Engineer: The target is D,D-heptose 1,7-bisphosphate phosphatase from Planctomycetota, possibly just one domain of it, and the site is a patch of helices and neighbouring loops.

The target sequence is: MTRPAVFLDRDDTLIANAELPDEAFSGKWGDLADPAQVRLLPRVDTACLELRRAGFLLVVITNQGSVARGGATIADVEATNARVAELLPDPDRPGSSLLERTYYCPYHPTGVVEPYNVEHPWRKPQPGMILAATSDLSLDLATSWMIGDAERDVEAGQRAGIDPARCIRVGPNGTLPDLAAVAARILRSP

The starting minibinder, 64 residues long, is: RSRRPMPELLREARRDYAAYLAARGIRATAIAVEPVILNGRLSWYLVSYRADGRTKFQYVRVKN

Predicted complex (target, then binder):
Amino acid sequence: MTRPAVFLDRDDTLIANAELPDEAFSGKWGDLADPAQVRLLPRVDTACLELRRAGFLLVVITNQGSVARGGATIADVEATNARVAELLPDPDRPGSSLLERTYYCPYHPTGVVEPYNVEHPWRKPQPGMILAATSDLSLDLATSWMIGDAERDVEAGQRAGIDPARCIRVGPNGTLPDLAAVAARILRSP
Amino acid sequence: RSRRPMPELLREARRDYAAYLAARGIRATAIAVEPVILNGRLSWYLVSYRADGRTKFQYVRVKN
């Protein structure tokens, strides 16, 4: 009845963000709004395919406070998310993405754009998006993982009830360098 | 397996969380509780309240 998932941060986990030149952003640095600027990080496609073939649903969990800051619109966030999914086609299911579902939180309490400049239960490190996905997709958190590049990702997973050993930070400040390394770790102990 | 009505559980959770906030000196209003159902089972309460001019949120695990 329930299924295992790998919950994935978007920016600096699946796609390049911090390394992009300033010209890539329409607002504050990091506020990605243009789908033409979406670039997968190295081996993300291979890692996602291996995880999907191992039976994991792949679920994106991303804060997009860019909306509250005015650096992106809802339409921009949906377009950039759609582009990420488009770049990750599932060869085993033609016409489908390796990504099962994408959840995003456009709210940020210190933003300037109403009605998004409020606190919200979906904003990481709150677990709201993870819990919503779990309900929507009948996921088993006991066998699921949370992967992201920031401490807020690890914390959101832990607050949702994911085993702390299965909440993994990637990147220069992480315990593993990238999603490919995490996929190898997950597949050794699924 | 509990057969207690959902409205009763939510009122109890709200009272408990109100007491928790009061014990910590937090002046809160509009305290509300929503159930979070995972795989057919009441698993969490999502508590919302107003404090410091903002709406605040906290997930609380349902005790067995």
């Amino acid at each position: 009845m329930t299924r295992p998932a790998v919950f994935l941060d978007r920016d600096d986990t699946l796609i390049a963000n911090a390394e992009l030149p300033d010209e890539a952003f329409s607002g504050k640095w990091g506020d990605l709004a243009d789908p033409a600027q979406v670039r997968l990080l190295p081996r993300v496609d291979t890692a996602c395919l291996e995880l999907r073939r191992a039976g994991f649903l792949l679920v994106v969990i991303t804060n997009q406070g860019s909306v509250a800051r005015g650096g992106a619109t809802i339409a921009d966030v949906e377009a950039t998310n759609a582009r990420v999914a488009e770049l990750l086609p599932d060869p085993d299911r033609p016409g489908s993405s390796l990504l099962e579902r994408t959840y995003y939180c456009p709210y940020h309490p210190t933003g300037v754009v109403e009605p998004y400049n409020v606190e919200h239960p979906w904003r990481k490190p709150q677990p709201g998006m993870i819990l919503a996905a779990t309900s929507d997709l009948s996921l088993d958190l006991a066998t699921s993982w949370m992967i992201g590049d920031a401490e807020r990702d690890v914390e959101a997973g832990q607050r949702a009830g994911i085993d702390p050993a299965r909440c993994i930070r990637v990147g220069p400040n992480g315990t593993l360098p990238d999603l490919a390394a995490v996929a190898a770790r997950i597949l050794r102990s699924p | 397996r509990s057969r207690r009505p959902m409205p009763e559980l939510l009122r109890e959770a709200r009272r408990d969380y109100a007491a928790y906030l009061a014990a910590r000196g937090i002046r809160a209003t509009a305290i509300a509780v929503e159930p979070v159902i995972l795989n057919g089972r009441l698993s969490w309460y999502l508590v919302s309240y107003r404090a410091d001019g903002r709406t605040k949120f906290q997930y609380v695990r349902v005790k067995n």

Analyst: All structures and binding effects here are computational predictions, with no experimental measurement behind them. The starting design has no reliable placement on the target. Each round is compared with the parent sequence, meaning the best design so far.

Engineer: Is Tyr59Val, on the binder's third strand, an improvement over the parent sequence?

Analyst: No, it's a predicted step backward. It trades an aromatic ring for a small branched side chain, but neither design docks convincingly, so contacts can't explain the result.

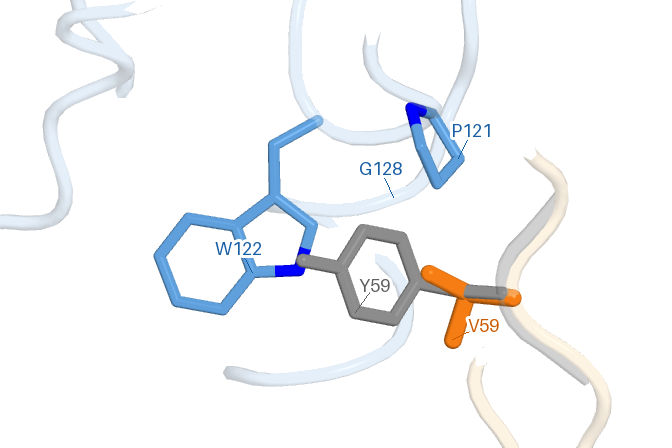
Tyr59Val near target Pro121, Trp122 and Gly128, with the old binder laid onto the new pose, the old side chain gray, the new one orange and target residues blue. The close-ups each come from a single predicted structure, whose polar contacts are dashed; the text follows the consensus of the predictions, so the two can differ.

Engineer: Can Leu38Asp + Asn39Ala + Lys56Glu + Phe57Met out-bind the parent sequence?

Analyst: No, it's predicted to fall short. The binder's first and third strands become more negative, a loop loses an amide and position 57 loses its ring. The placement remains uncertain, and no single substitution can be blamed.

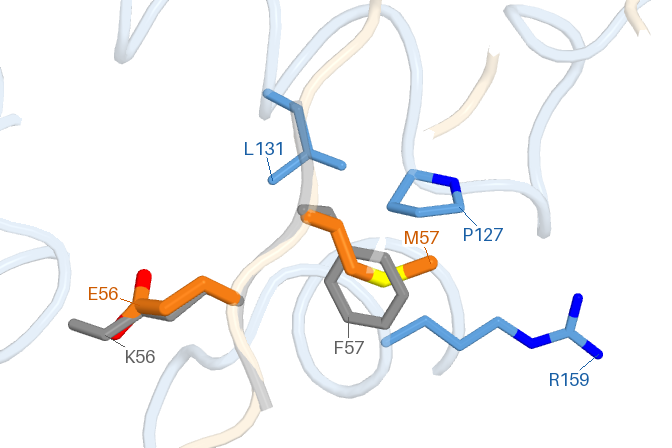
Phe57Met and Lys56Glu near target Pro127, Leu131 and Arg159, with the old binder laid onto the new pose.

Engineer: How does Asn39Gln + Arg54Phe + Tyr59Phe + Arg61Leu change affinity?

Analyst: It probably lowers it, by the prediction. A loop amide lengthens, while the third strand loses a hydroxyl and swaps two positive charges for hydrophobic groups. There is still no dependable interface to interpret, and the starting design stays.

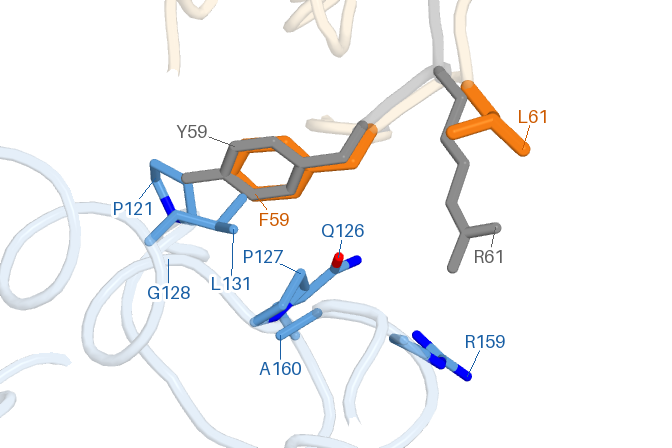
Tyr59Phe and Arg61Leu with target Pro121, Gln126, Leu131 and Arg159.

Engineer: Does Ala30Asp improve on the parent sequence?

Analyst: Yes, it's a predicted improvement, and it is carried forward. The binder now has a modelled placement, yet this new loop aspartate makes no lasting contact with the target. Its effect may be indirect, and the contacts don't explain it.

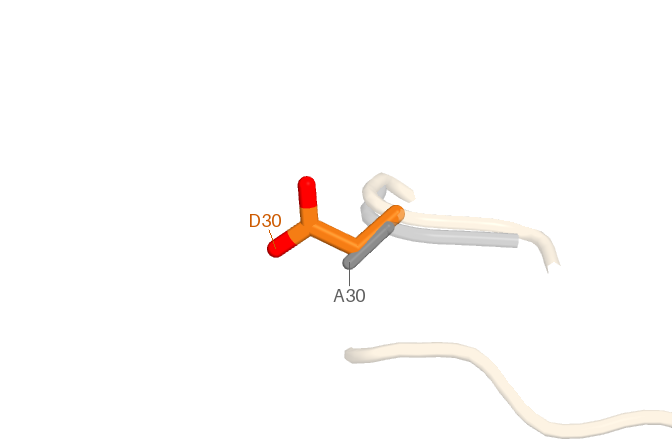
Ala30Asp, with no target residue close enough to draw.

Engineer: Can Asp30Ser + Trp44His + Phe57Trp out-bind that new parent?

Analyst: Yes, by a large predicted margin, so it becomes the parent sequence. Binder position 30 still has no stable contact. On the second strand, His44 rests against the target's Leu131 and Ala160 as tryptophan does, and adds a hydrogen bond to the backbone of target Arg159. Trp57 keeps phenylalanine's packing against the target's Glu119, His120 and Pro121, and its backbone hydrogen bond to Gln126.

Elsewhere, binder Lys56 gains packing and a salt bridge with target Glu119, and the backbone of binder Tyr59 bonds to target Gln126. These added polar links may account for the gain, but no substitution can be credited alone.

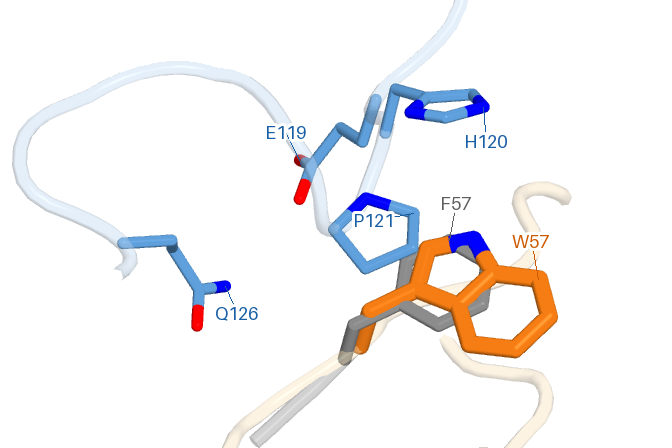
Phe57Trp with target Glu119, His120, Pro121 and Gln126.

Engineer: What does Arg54Val do to affinity?

Analyst: It's expected to lower it sharply. From the third strand, the binder's Arg54 hydrogen-bonds to the backbone of target Pro109. Valine has neither the reach nor a side-chain donor, and holds no regular contact. The salt bridge from binder Lys56 to target Glu119 also goes, suggesting that arginine steadies this end of the strand.

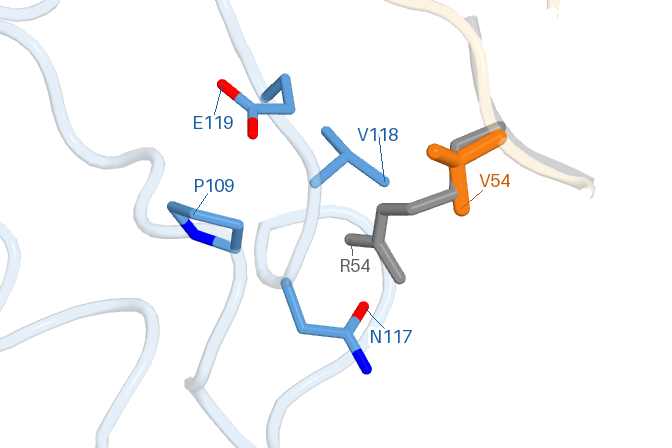
Arg54Val with target Pro109, Asn117, Val118 and Glu119.

Engineer: Is His44Asp + Trp57Thr + Tyr59His + Arg61Tyr an improvement?

Analyst: No, it's a large predicted step backward. In the parent, besides the contacts at 44 and 57, Tyr59 lies across the target's Pro121, Gln126, Pro127, Gly128 and Leu131. Binder Arg61 bonds to the backbone of target Gln158 and leans on Arg159 and Gly161. The variant has no trustworthy placement at all, perhaps because so much packing surface changes at once.

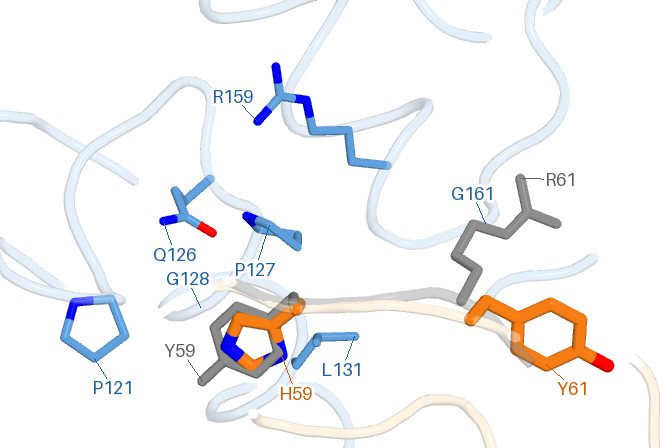
Tyr59His and Arg61Tyr near target Pro121, Pro127, Leu131 and Arg159, with the variant laid onto the earlier design's pose.

Engineer: Can Arg27Asp out-bind the parent sequence?

Analyst: No, the prediction is a tie, and the parent stays. Neither side chain at this binder loop position engages the target consistently, which may be why reversing the charge matters so little.

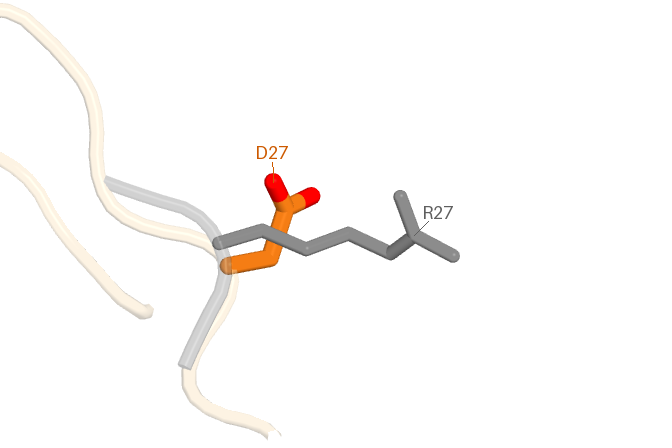
Arg27Asp, with no target residue near enough to show.

Engineer: How does His44Phe + Thr55Lys + Trp57Phe change affinity?

Analyst: It probably leaves the computed affinity unchanged, so it isn't kept. Both phenylalanines preserve the packing of the rings they replace, though Phe44 cannot make histidine's hydrogen bond. Binder position 55 only grazes target Glu119 either way. Binder Leu46 gains packing with target Pro121, while Tyr59 loses its backbone bond to target Gln126 and Arg61 its packing with target Arg159. Gains and losses may cancel.

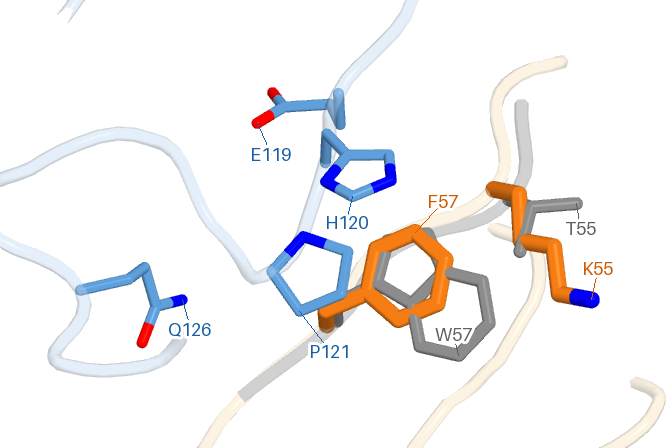
Trp57Phe and Thr55Lys with target Glu119, His120, Pro121 and Gln126.

Engineer: Is Trp57Ala an improvement for binding?

Analyst: No, it's modelled as a major step backward. Alanine keeps the backbone bond to target Gln126 and still meets Pro121, but no longer covers Glu119 and His120. Binder Arg54 also loses its bond to target Pro109. This target loop appears to need the broad face of a ring.

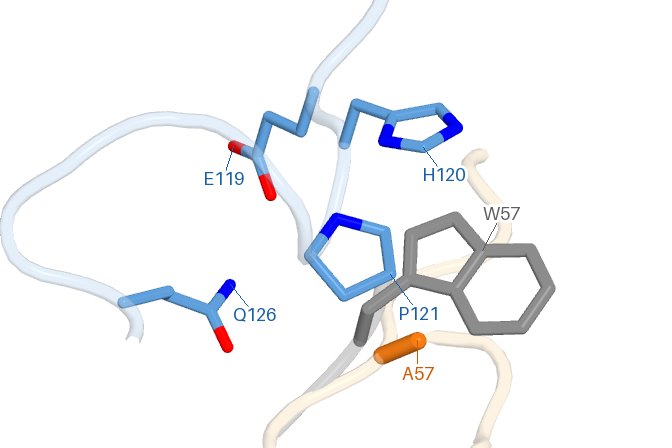
Trp57Ala with target Glu119, His120, Pro121 and Gln126.

Engineer: Can Tyr59Leu out-bind the parent sequence?

Analyst: No, it falls far short in the prediction. Leucine retains the backbone bond and packing with the target's Pro121, Pro127 and Leu131, but gives up packing with Gln126 and Gly128. Binder Trp57 comes away from target Glu119 and His120, and binder Arg61 from target Arg159, although binder Leu46 gains contact with Pro121. Hydrophobicity alone seems a poor replacement for a flat ring.

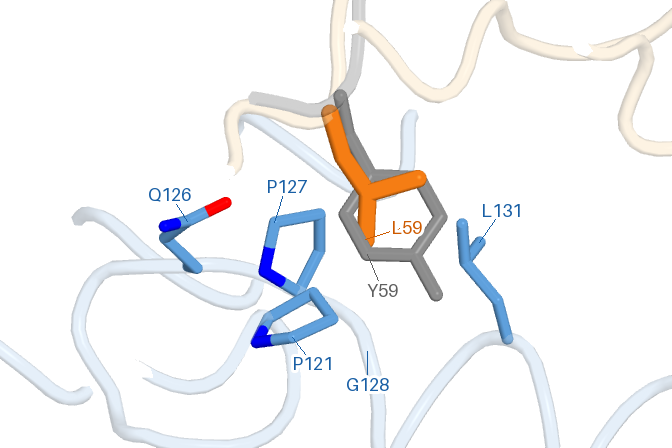
Tyr59Leu with target Pro121, Gln126, Pro127, Gly128 and Leu131.

Engineer: How does Thr55Glu + Gln58Thr + Tyr59Leu + Arg61Asn affect affinity?

Analyst: It's predicted to lower it greatly. Binder positions 55 and 58 only brush the target, before and after. Asn61 bonds to the backbone of target Arg159 instead of Gln158 and lacks arginine's packing. Leu59 again covers less than tyrosine, while binder Leu46 settles against target Pro121. Tyr59Leu is very costly alone, so it could explain much of this.

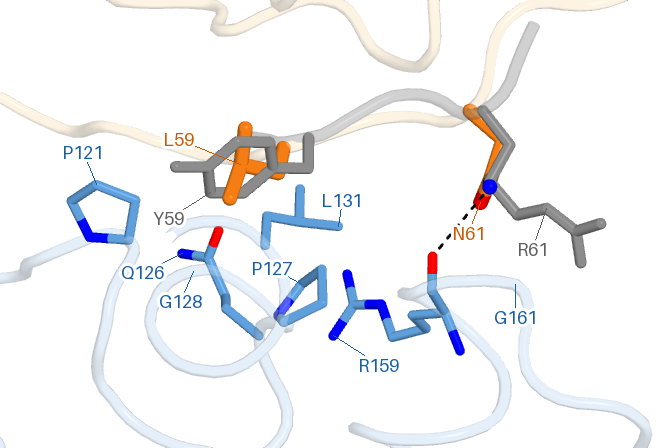
Tyr59Leu and Arg61Asn with target Pro121, Gly128, Leu131, Arg159 and Gly161.

Engineer: Does Leu46Ile, on the second strand, improve on the parent sequence?

Analyst: No, predicted binding is far worse. Both isomers make only glancing contact with target Pro121, so the contacts offer no explanation. Branching closer to the backbone might disturb neighbouring binder side chains, but that is conjecture.

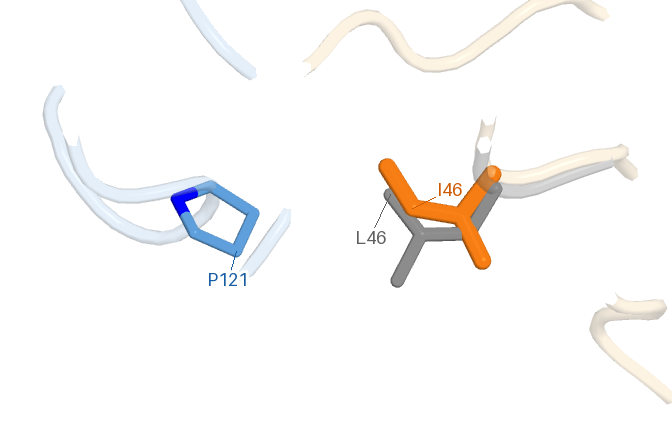
Leu46Ile beside target Pro121.

Engineer: Can Ser2Asp + His44Phe + Trp57Phe + Gln58Asp out-bind the parent sequence?

Analyst: Yes, it's predicted to, and it becomes the parent. Where binder Gln58 only skims the target's Gln126 and Arg159, Asp58 forms a salt bridge with Arg159. Loop position 2 has no persistent contact either way. The phenylalanines preserve their predecessors' packing, though the binder loses His44's hydrogen bond, Lys56's contacts with target Glu119 and Tyr59's backbone bond to target Gln126.

The same phenylalanines appear in the tied round with Thr55Lys, so the new charge pair is the likeliest explanation, but Gln58Asp isn't tested alone.

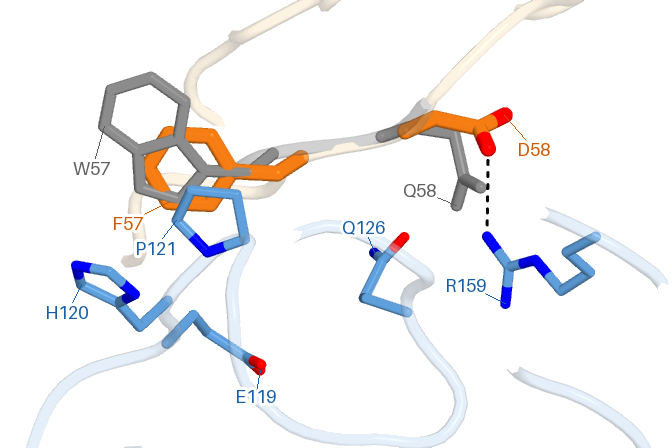
Trp57Phe and Gln58Asp with target Glu119, His120, Pro121, Gln126 and Arg159.

Engineer: How does Tyr59Ile change affinity?

Analyst: It probably lowers it, with a steep computed drop. Isoleucine still meets the target's Pro121, Pro127 and Leu131 but misses Gly128, and binder Asn39 loses its packing with target Thr2. New hydrogen bonds, from Ile59's backbone to target Gln126 and Arg159 and from binder Asp58 to Gln126, apparently don't compensate. Glycine leaves the target's backbone exposed, which may suit a flat ring better than a branched chain.

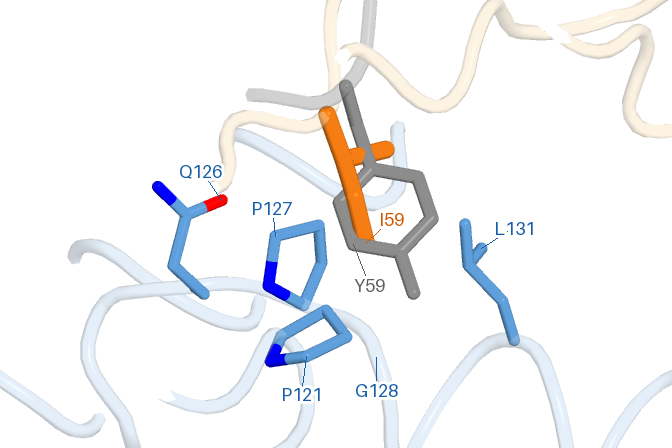
Tyr59Ile with target Pro121, Gln126, Pro127, Gly128 and Leu131.

Engineer: Is Phe44Val an improvement over the parent sequence?

Analyst: No, it's a big step backward in predicted binding. Phenylalanine sits against the target's Leu131 and Ala160, whereas valine scarcely reaches Leu131. Binder Tyr59 regains packing with target Gln126, but valine seems too short to span this hydrophobic patch.

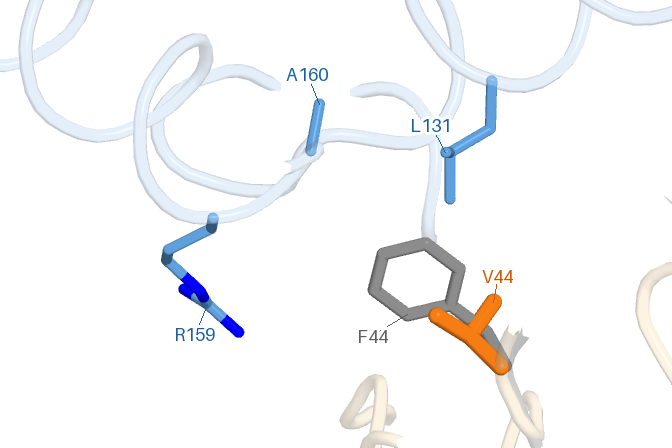
Phe44Val with target Leu131, Arg159 and Ala160.

Engineer: Which design comes out best overall?

Analyst: The parent sequence from round fourteen, which is predicted to bind far better than the start and has a confidently modelled interface. Its net substitutions are Ser2Asp + Ala30Ser + Trp44Phe + Gln58Asp, with position 57 back at phenylalanine.

Its sequence is: RDRRPMPELLREARRDYAAYLAARGIRATSIAVEPVILNGRLSFYLVSYRADGRTKFDYVRVKN

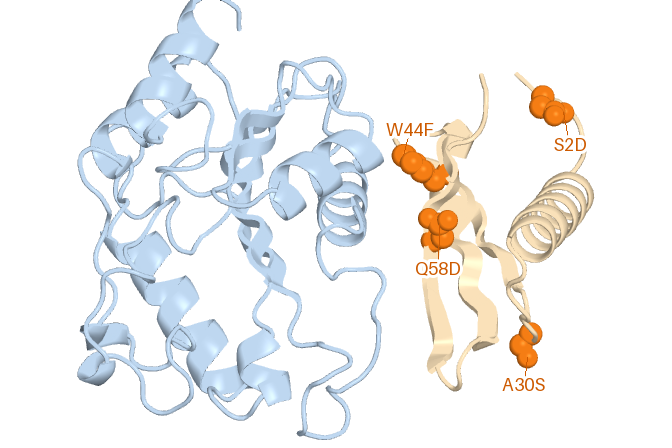
The whole final complex, with the target pale blue, the binder pale orange and side chains that differ from the start as orange spheres.

Engineer: So what does this target want from a binder?

Analyst: The predictions favor rings at three binder positions: phenylalanine or histidine at 44 against target Leu131 and Ala160, phenylalanine or tryptophan at 57 against target Glu119, His120 and Pro121, and tyrosine at 59 over target Pro121, Pro127, Gly128 and Leu131. Around them, they favor Arg54 reaching the backbone of target Pro109 and, less certainly, Asp58 pairing with target Arg159.

In the final model, binder Leu38 also rests on the target's Leu131, Thr134 and Ser135, while binder Asn39 meets target Thr2 and bonds to the backbone of Leu139, though neither position is varied alone. The predictions argue against small or branched aliphatic replacements for the rings, valine at 54 and isoleucine at 46.